# Side-chain swaps in a minibinder against a Fur family regulator

The target is a Fur family transcriptional regulator from Actinomycetes, possibly just one domain of it: MTRQRAAVRQALADCPGFVSAQELHALMGGAGVRVGLTTVYRALQDLERAGAADVVRDDVGERLYRHRPGAGHRHYLICRHCRRNQLLDADVVERWVADVVRSTGFADVEHTLELTGICGGCRSDVDAGGSGAPPPL

The starting design is a 75-residue minibinder: SQLKKIKKQAKANYEEFSRMFTKEYKEKDDGKYFPYYRFVRRPGGLLLVIYELYDENGNLLEEFILKYQLPPEDQ

Predicted starting complex, target first:
């Protein structure tokens, strides 16, 4: 029981973005982890209630979940051209920070991290404005 | 057919949903709880399977929606 819920938690943490319970269940099955679909749904609800997952609904009312690492720590990727932003899954950064805290013994450590760049839409505008070069990827 | 597989799986999911959530809610408040499931077809061959749990007063307590893309032969 708790092993199944731990497996769901880990599987969600490995996802880069929002997934449904149905999608996560399929990903887990493909990786050889056998858990019932209703168990996946329930575990995701528990993560949401605990503040460990964000939830949105799509246009037909299906719930989509995303791992939320650490309460109060949100890291964004921000386009320098249009200022559109995207919330990042920065679990690796949070683990590294936690390791640093443990190894140094510092208390009340704070960190900030924001990434800036040029989004896909703005990259297409920049690239297209100068030449007939093929689009990246 | 893919539709037959979906209906079979939907029944199995319903049985799990019913057992799990009825038990959970009875532990909080010993009452009667009414699980249901139903199919809803949407444009473009989309099939929804909707699981619902109601209390005695008709209040919706849990809702869980699955989506499937039906192949043309099942539309």
């Amino acid at each position: 029981m708790t092993r199944q819920r731990a497996a769901v938690r880990q599987a969600l943490a490995d996802c880069p973005g929002f997934v449904s319970a149905q999608e996560l269940h399929a990903l887990m099955g493909g990786a050889g982890v056998r858990v019932g679909l209703t168990t996946v749904y329930r575990a995701l609800q528990d993560l949401e209630r605990a503040g460990a997952a964000d939830v949105v609904r799509d246009d037909v009312g299906e719930r989509l979940y995303r791992h939320r690492p650490g309460a109060g720590h949100r890291h964004y990727l921000i386009c320098r051209h249009c200022r559109r932003n995207q919330l990042l899954d920065a679990d690796v950064v949070e683990r590294w920070v936690a390791d640093v805290v443990r190894s140094t013994g510092f208390a009340d450590v704070e960190h900030t991290l924001e990434l800036t760049g040029i989004c896909g839409g703005c990259r297409s505008d920049v690239d297209a404005g100068g030449s007939g070069a093929p689009p990246p990827l | 057919s893919q539709l037959k597989k979906i209906k079979k799986q939907a029944k199995a999911n319903y049985e799990e949903f019913s057992r799990m959530f009825t038990k959970e809610y009875k532990e909080k408040d010993d009452g009667k709880y009414f699980p249901y499931y139903r199919f809803v077809r949407r444009p473009g061959g989309l099939l929804l399977v909707i699981y619902e749990l109601y209390d005695e007063n008709g209040n919706l307590l849990e809702e869980f929606i699955l989506k499937y893309q039906l192949p043309p032969e099942d539309q």

The target site includes a helical patch of Leu37, Thr38, Thr39, Tyr41, Arg42 and Gln45, with Ala21 and Gln22 nearby, and a strand-and-loop stretch from Asp58 to Glu62. The binder approaches mainly with its first helix and third strand.

Every structure and binding outcome here is computed, and nothing has been measured. Each trial alters the running best and is compared with it, and its swaps are kept only if it does better. Residues belong to the binder unless marked as the target's.

## Leucine 46 to methionine, phenylalanine 64 to glutamate

Leu46, on the second strand, grazes target Val60. Phe64, on the third, rests against target Ala21, Leu37 and Tyr41. The pair of swaps is predicted to weaken binding.

Met46 remains peripheral. Glu64 keeps target Tyr41 and pairs with target Arg63 but leaves the other two, while Met20 and Phe21 also lose packing. A salt bridge is probably poor compensation for uncovering a nonpolar patch.

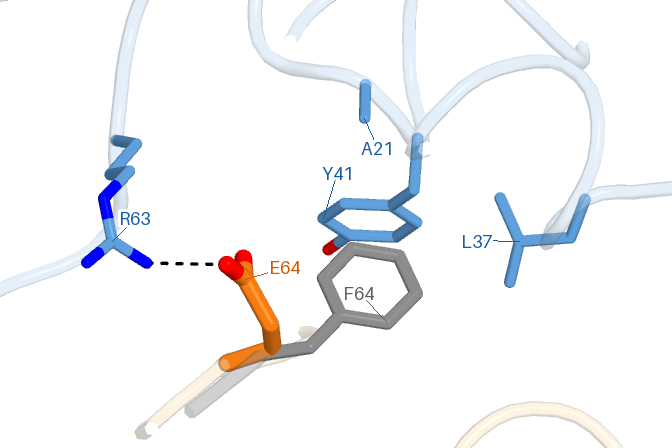
Phe64 to Glu (old side chain gray, new orange), with target Ala21, Leu37, Tyr41 and Arg63 in blue. Throughout, dashed lines are the polar contacts of just the one model drawn; the description keeps to bonds found in a majority of the models.

## Glutamate 24 to proline, arginine 42 to histidine

Glu24, in the first helix, forms a salt bridge with target Arg42. The binder's own Arg42, on the first strand, brushes target Val60. These swaps are predicted to be harmless, though no gain.

Pro24 gives up the bridge and His42 stays marginal, suggesting that this ion pair contributes little.

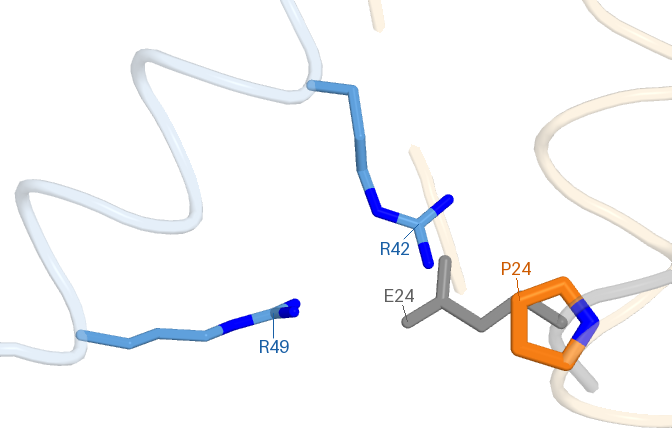
Glu24 to Pro, with target Arg42 and Arg49.

## Phenylalanine 17 to arginine, methionine 20 to arginine

Both helix residues lie against target Thr38, and Met20 also reaches target Thr39 and Arg42. The variant is predicted to bind far worse.

No reliable pose emerges. Two positive charges replacing nonpolar surface near target Arg42 may well be repelled.

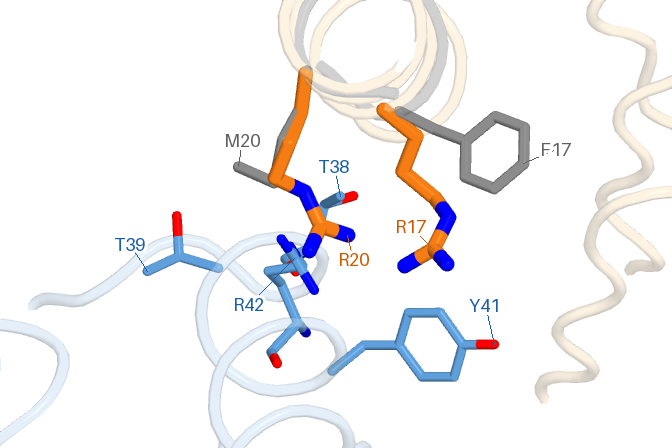
Met20 and Phe17 to Arg, overlaid on the earlier pose, with target Thr38, Thr39, Tyr41 and Arg42.

## Phenylalanine 21 to tyrosine, glutamate 63 to leucine

From the helix, Phe21 contacts target Tyr41 and Arg42. On the third strand, Glu63 makes backbone hydrogen bonds with target Tyr41 and Arg63 and a salt bridge with target Arg57. The changes are predicted to be harmful.

Tyr21 trades target Arg42 for a hydrogen bond to target Gln45, and Leu63 retains only the backbone bonds. The added hydroxyl may fit poorly, but the swaps cannot be separated.

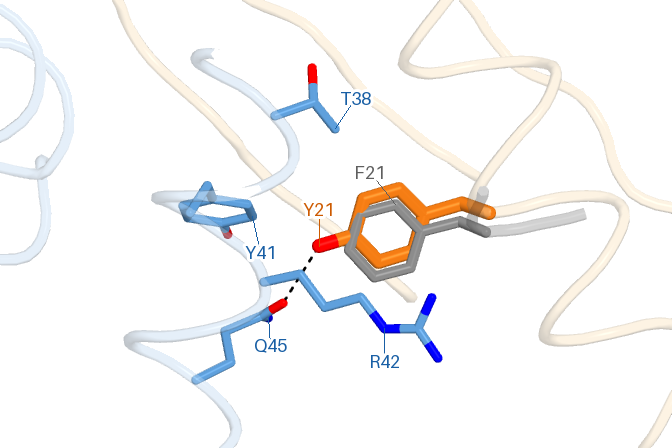
Phe21 to Tyr, with target Thr38, Tyr41, Arg42 and Gln45.

## Leucine 48 to lysine, glutamate 63 to glutamine

Leu48, on the second strand, leans on target Val60, while Glu63 pairs with target Arg57. Together the swaps are predicted to weaken binding severely.

The binder has no dependable placement. Glutamine can keep the same backbone bonds, so a charged lysine facing valine is the likelier problem.

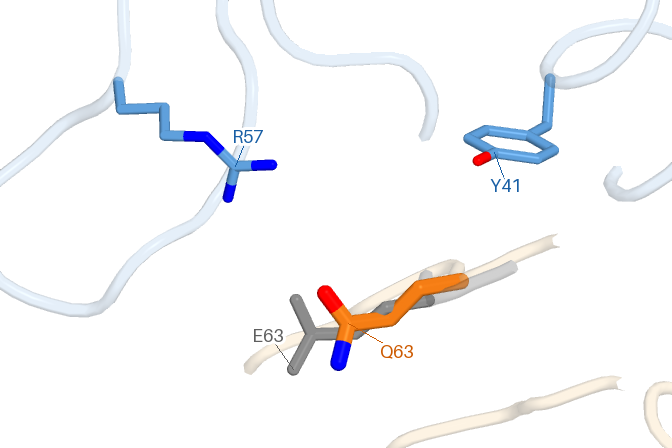
Glu63 to Gln, with target Tyr41 and Arg57.

## Phenylalanine 17 to tyrosine, methionine 20 to glycine, phenylalanine 64 to tryptophan

Phe17 and Met20 cover target Thr38, and Phe64 occupies the patch around target Leu37. Predicted binding is about unchanged.

Tyr17 and Gly20 make only glancing contact, while Trp64 spans target Leu37, Thr38 and Tyr41. The larger ring may make up for what the helix loses.

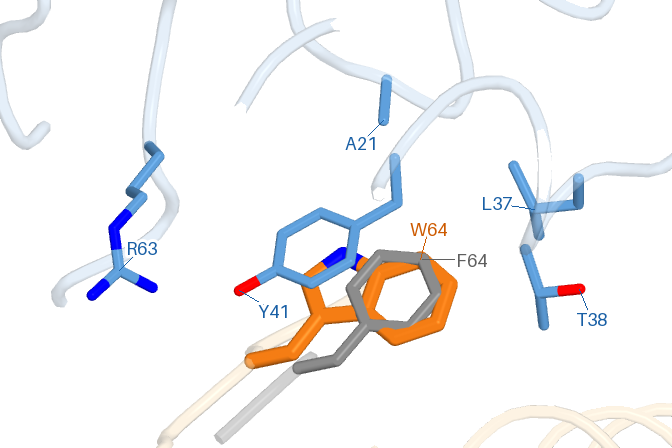
Phe64 to Trp, with target Ala21, Leu37, Thr38, Tyr41 and Arg63.

## Phenylalanine 17 to tyrosine, arginine 42 to glutamate, tyrosine 68 to leucine

Phe17 sits on target Thr38. Arg42 and the third strand's Tyr68 only skim target Val60 and Gln22, respectively. This combination is predicted to be very harmful.

The pose becomes uncertain, which such light contacts do not explain. Tyr17 was tolerated before, so suspicion falls on the other swaps.

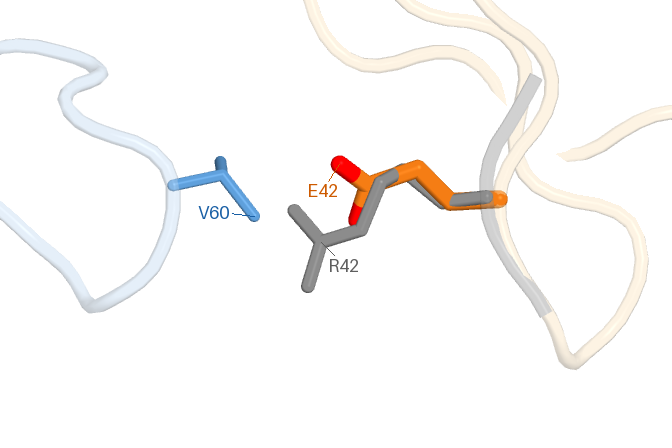
Binder Arg42 to Glu, overlaid on the earlier pose, with target Val60.

## Arginine 42 to histidine, lysine 67 to arginine

Arg42 lies at the edge of the interface. Lys67, on the third strand, pairs with target Asp58 and Glu62, touches target Val60 and bonds through the backbone to target Gln22. The variant is predicted to bind about equally well.

His42 changes little. Arg67 adds a bridge to target Asp59 but leaves target Val60 and approaches the like-charged target Arg83, so gains and costs may cancel.

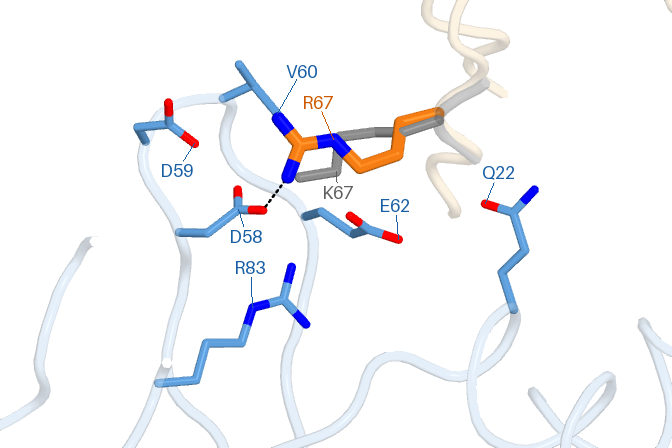
Lys67 to Arg, with target Gln22, Asp58, Asp59, Val60, Glu62 and Arg83.

## Asparagine 13 to aspartate, tyrosine 36 to lysine

Asn13, in the helix, just reaches target Leu37 and Thr38. Tyr36, on the first strand, has no lasting target contact. The swaps are predicted to strengthen binding, and both enter the running best.

Asp13 settles against target Leu37 and gains a backbone hydrogen bond with target Thr38. A carboxylate suits the start of a target helix, where backbone amides are exposed. Lys36 makes no steady contact but could help indirectly.

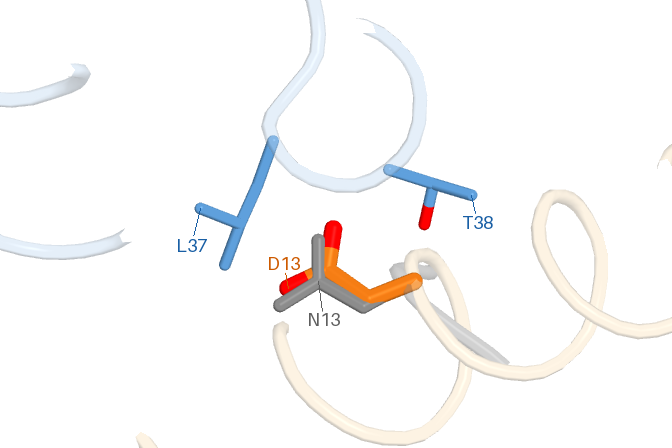
Asn13 to Asp, with target Leu37 and Thr38.

## Phenylalanine 21 to leucine, glutamate 63 to lysine, phenylalanine 64 to leucine

The two rings both contact target Tyr41, and Glu63 still bridges to target Arg57. The variant is predicted to bind better, so all three swaps are carried forward.

Leu21 meets target Thr38 and Arg42, Leu64 covers target Leu37 and Tyr41, and Lys63 keeps only the backbone bond to target Tyr41. Asp13 loses its hydrogen bond, but Glu16 moves from target Thr39 to bond with the backbone of target Leu37 and Thr38. Smaller side chains may let the binder sit where Glu16 can cap the target helix, though no single swap can be credited.

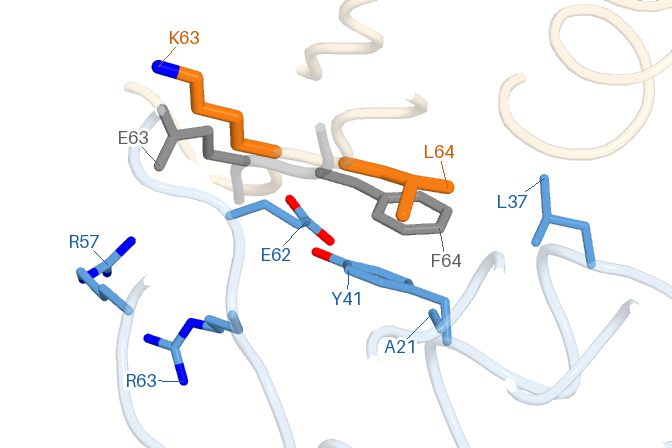
Phe64 to Leu and Glu63 to Lys, with target Ala21, Leu37, Tyr41, Arg57, Glu62 and Arg63.

## Glutamate 24 to lysine, glutamate 62 to proline

Both glutamates now pair with target Arg42, and Glu62, on the third strand, also hydrogen-bonds to target Tyr41. Replacing them is predicted to weaken binding drastically.

No convincing complex forms. The arginine loses both partners and faces a lysine, while proline may distort the strand.

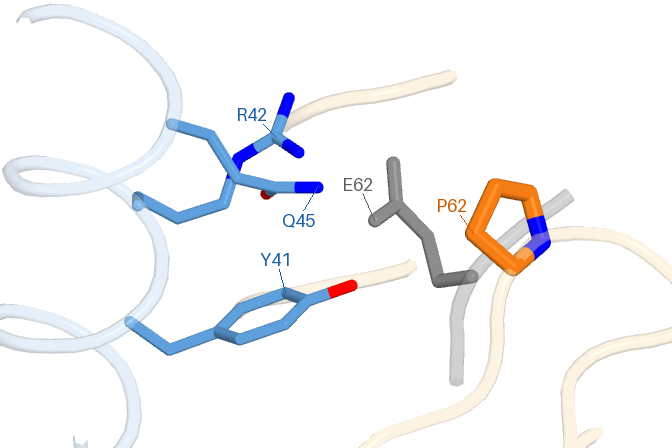
Binder Glu62 to Pro, overlaid on the earlier pose, with target Tyr41, Arg42 and Gln45.

## Glutamate 62 to leucine, leucine 66 to alanine

Glu62 holds target Tyr41 and Arg42. Farther along the strand, Leu66 nestles against target Gln22 and Leu37. This variant is predicted to bind much worse.

Its position is again unresolved. Leucine cannot supply glutamate's polar bonds, and alanine probably leaves a gap.

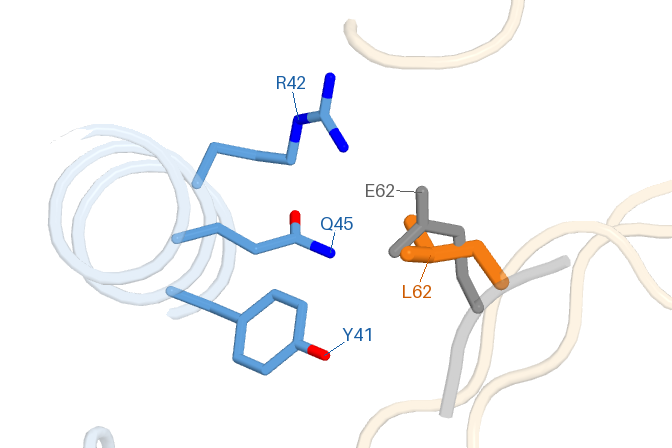
Binder Glu62 to Leu, with target Tyr41, Arg42 and Gln45.

## Leucine 64 to methionine, tyrosine 68 to phenylalanine

Leu64 lies on target Leu37 and Tyr41, and Tyr68 grazes target Gln22. The swaps are predicted to be neutral.

Both replacements reproduce these contacts. Flexible methionine apparently serves as well as leucine, and the tyrosine hydroxyl seems unnecessary.

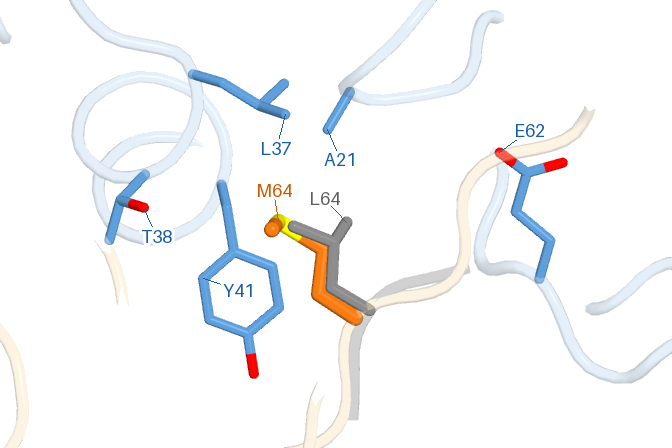
Leu64 to Met, with target Ala21, Leu37, Thr38, Tyr41 and Glu62.

## Glutamate 16 to aspartate, glutamate 24 to tyrosine, leucine 48 to threonine

Glu16 contacts target Gly36 and bonds to target Leu37 and Thr38. Glu24 pairs with target Arg42, and Leu48 meets target Val60. The trio is predicted to be highly harmful.

The binder shifts, leaving Asp16 scarcely in contact and Tyr24 and Thr48 detached. Aspartate, one carbon shorter, probably cannot reach the target backbone, though the other losses may contribute.

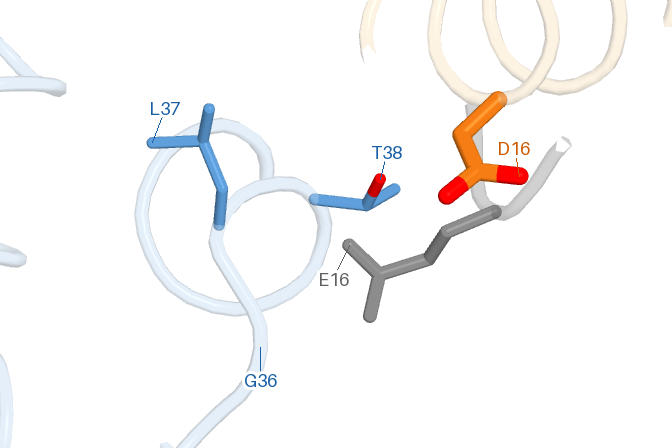
Glu16 to Asp, with target Gly36, Leu37 and Thr38.

## Aspartate 13 to leucine, phenylalanine 17 to asparagine

Asp13 touches target Leu37, and Phe17 has a backbone hydrogen bond with target Thr38. A large loss of binding is predicted.

Leu13 keeps its contact, but Asn17 hardly reaches the target and Glu16 loses its bonds to the target backbone. These neighbors may help position Glu16.

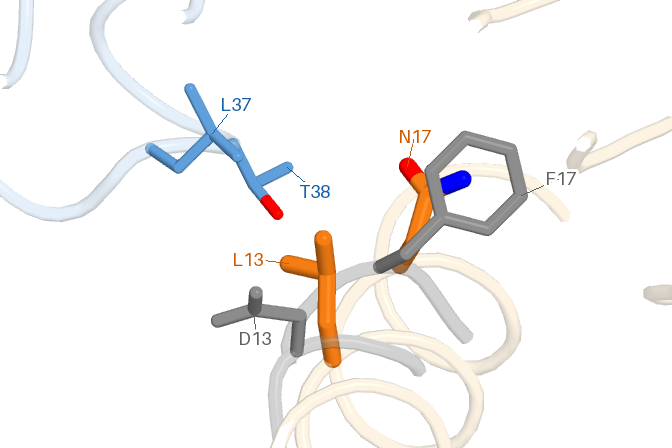
Asp13 to Leu and Phe17 to Asn, with target Leu37 and Thr38.

## Glutamate 16 to asparagine, leucine 64 to phenylalanine

Glu16 caps the target helix, and Leu64 covers target Leu37 and Tyr41. The swaps are predicted to weaken binding greatly.

Phe64 regains target Ala21, but Asn16 merely brushes target Thr38. Asparagine lacks both the reach and the charge of glutamate, which is the likely cost, although the ring may also crowd this pose.

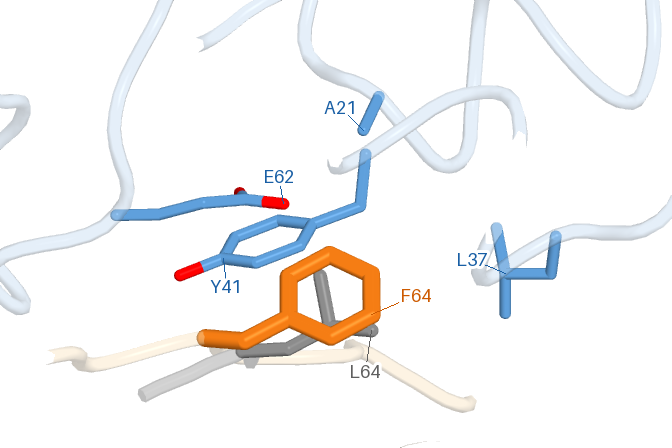
Leu64 to Phe, with target Ala21, Leu37, Tyr41 and Glu62.

## Leucine 21 to aspartate, leucine 66 to phenylalanine

Leu21 sits against target Thr38 and Arg42, and Leu66 against target Gln22 and Leu37. The variant is predicted to bind far worse.

Asp21 forms a salt bridge with target Arg42 and Phe66 keeps both partners, yet Asp13 and Glu16 lose their hold on target Leu37. Lost nonpolar packing or added bulk may unseat the helix.

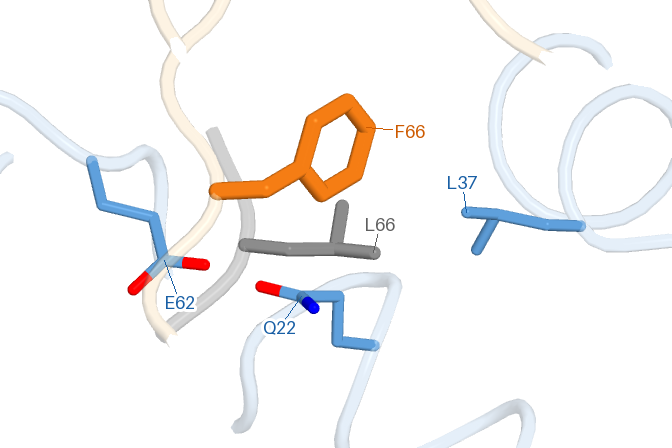
Leu66 to Phe, with target Gln22, Leu37 and Glu62.

## Leucine 21 to tyrosine, arginine 42 to lysine, leucine 64 to phenylalanine

The leucines cover target Leu37, Thr38, Tyr41 and Arg42 between them, while binder Arg42 skims target Val60. These changes are predicted to be strongly harmful.

Tyr21 adds target Tyr41 and Gln45, Phe64 adds target Ala21, and Lys42 loses touch. Glu62, however, lets go of target Tyr41. The rings may displace an interaction worth more than those they add.

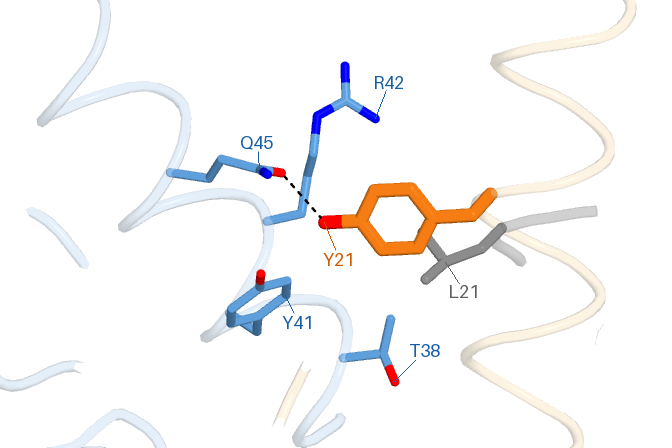
Leu21 to Tyr, with target Thr38, Tyr41, Arg42 and Gln45.

## Methionine 20 to tryptophan, glycine 44 to lysine, glutamate 62 to aspartate

Met20 rests on target Thr38, Gly44 sits in a loop without steady target contact, and Glu62 engages target Tyr41 and Arg42. The variant is predicted to bind much worse.

The pose moves. Trp20 lies across target Tyr41, Arg42 and Gln45, Asp62 turns to target Arg63, and Lys44 stays clear. Glu16 loses its bond to target Leu37. A bulky ring and a shortened acid plausibly favor a poorer arrangement.

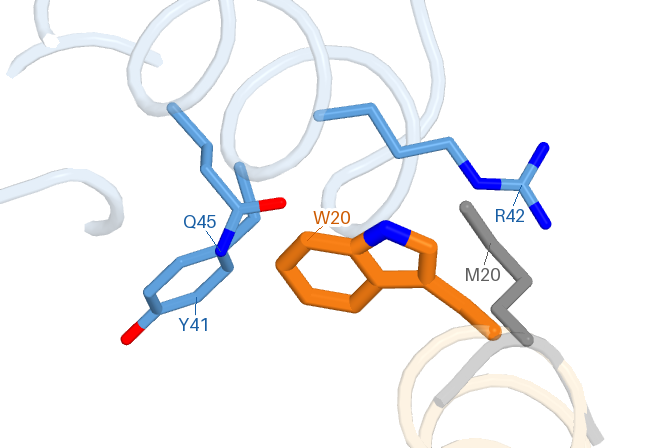
Met20 to Trp, with the old binder overlaid on the new pose and target Tyr41, Arg42 and Gln45.

## What this target wants from a binder

The best design overall comes from the tenth trial and carries Asp13, Leu21, Lys36, Lys63 and Leu64: SQLKKIKKQAKADYEEFSRMLTKEYKEKDDGKYFPKYRFVRRPGGLLLVIYELYDENGNLLEKLILKYQLPPEDQ

It is predicted to bind far better than the starting design, with a confidently modelled interface.

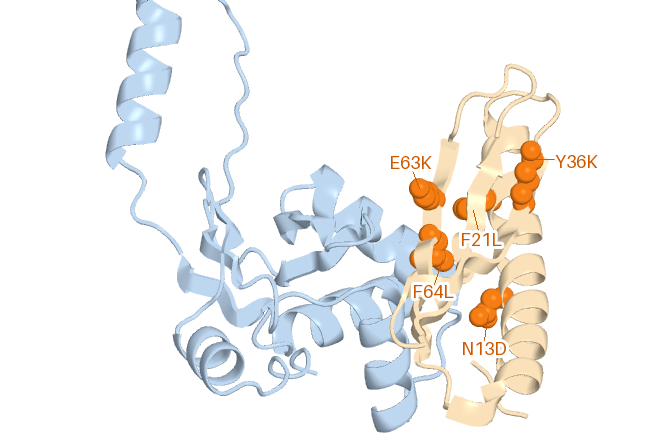
The final complex, with the target pale blue, the binder pale orange and the side chains changed from the start as orange spheres.

Because swaps came in groups, individual preferences are inferences. The predictions favor full-length glutamates at 16, capping the helix at target Leu37 and Thr38, and at 62, holding target Tyr41 and Arg42. They favor aspartate at 13, an aromatic ring at 17, and a positive side chain at 67 facing target Asp58 and Asp59.

Nonpolar packing is best supplied by moderate side chains: leucine at 21 against target Thr38 and Arg42, leucine or methionine at 64 on target Leu37 and Tyr41, leucine at 66 beside target Gln22, and leucine at 48 on target Val60.

The predictions disfavor shortening either key glutamate, putting charges in these packing positions, adding positive residues opposite target Arg42, and crowding the final interface with rings. An extra salt bridge or a broader contact does not by itself improve predicted binding.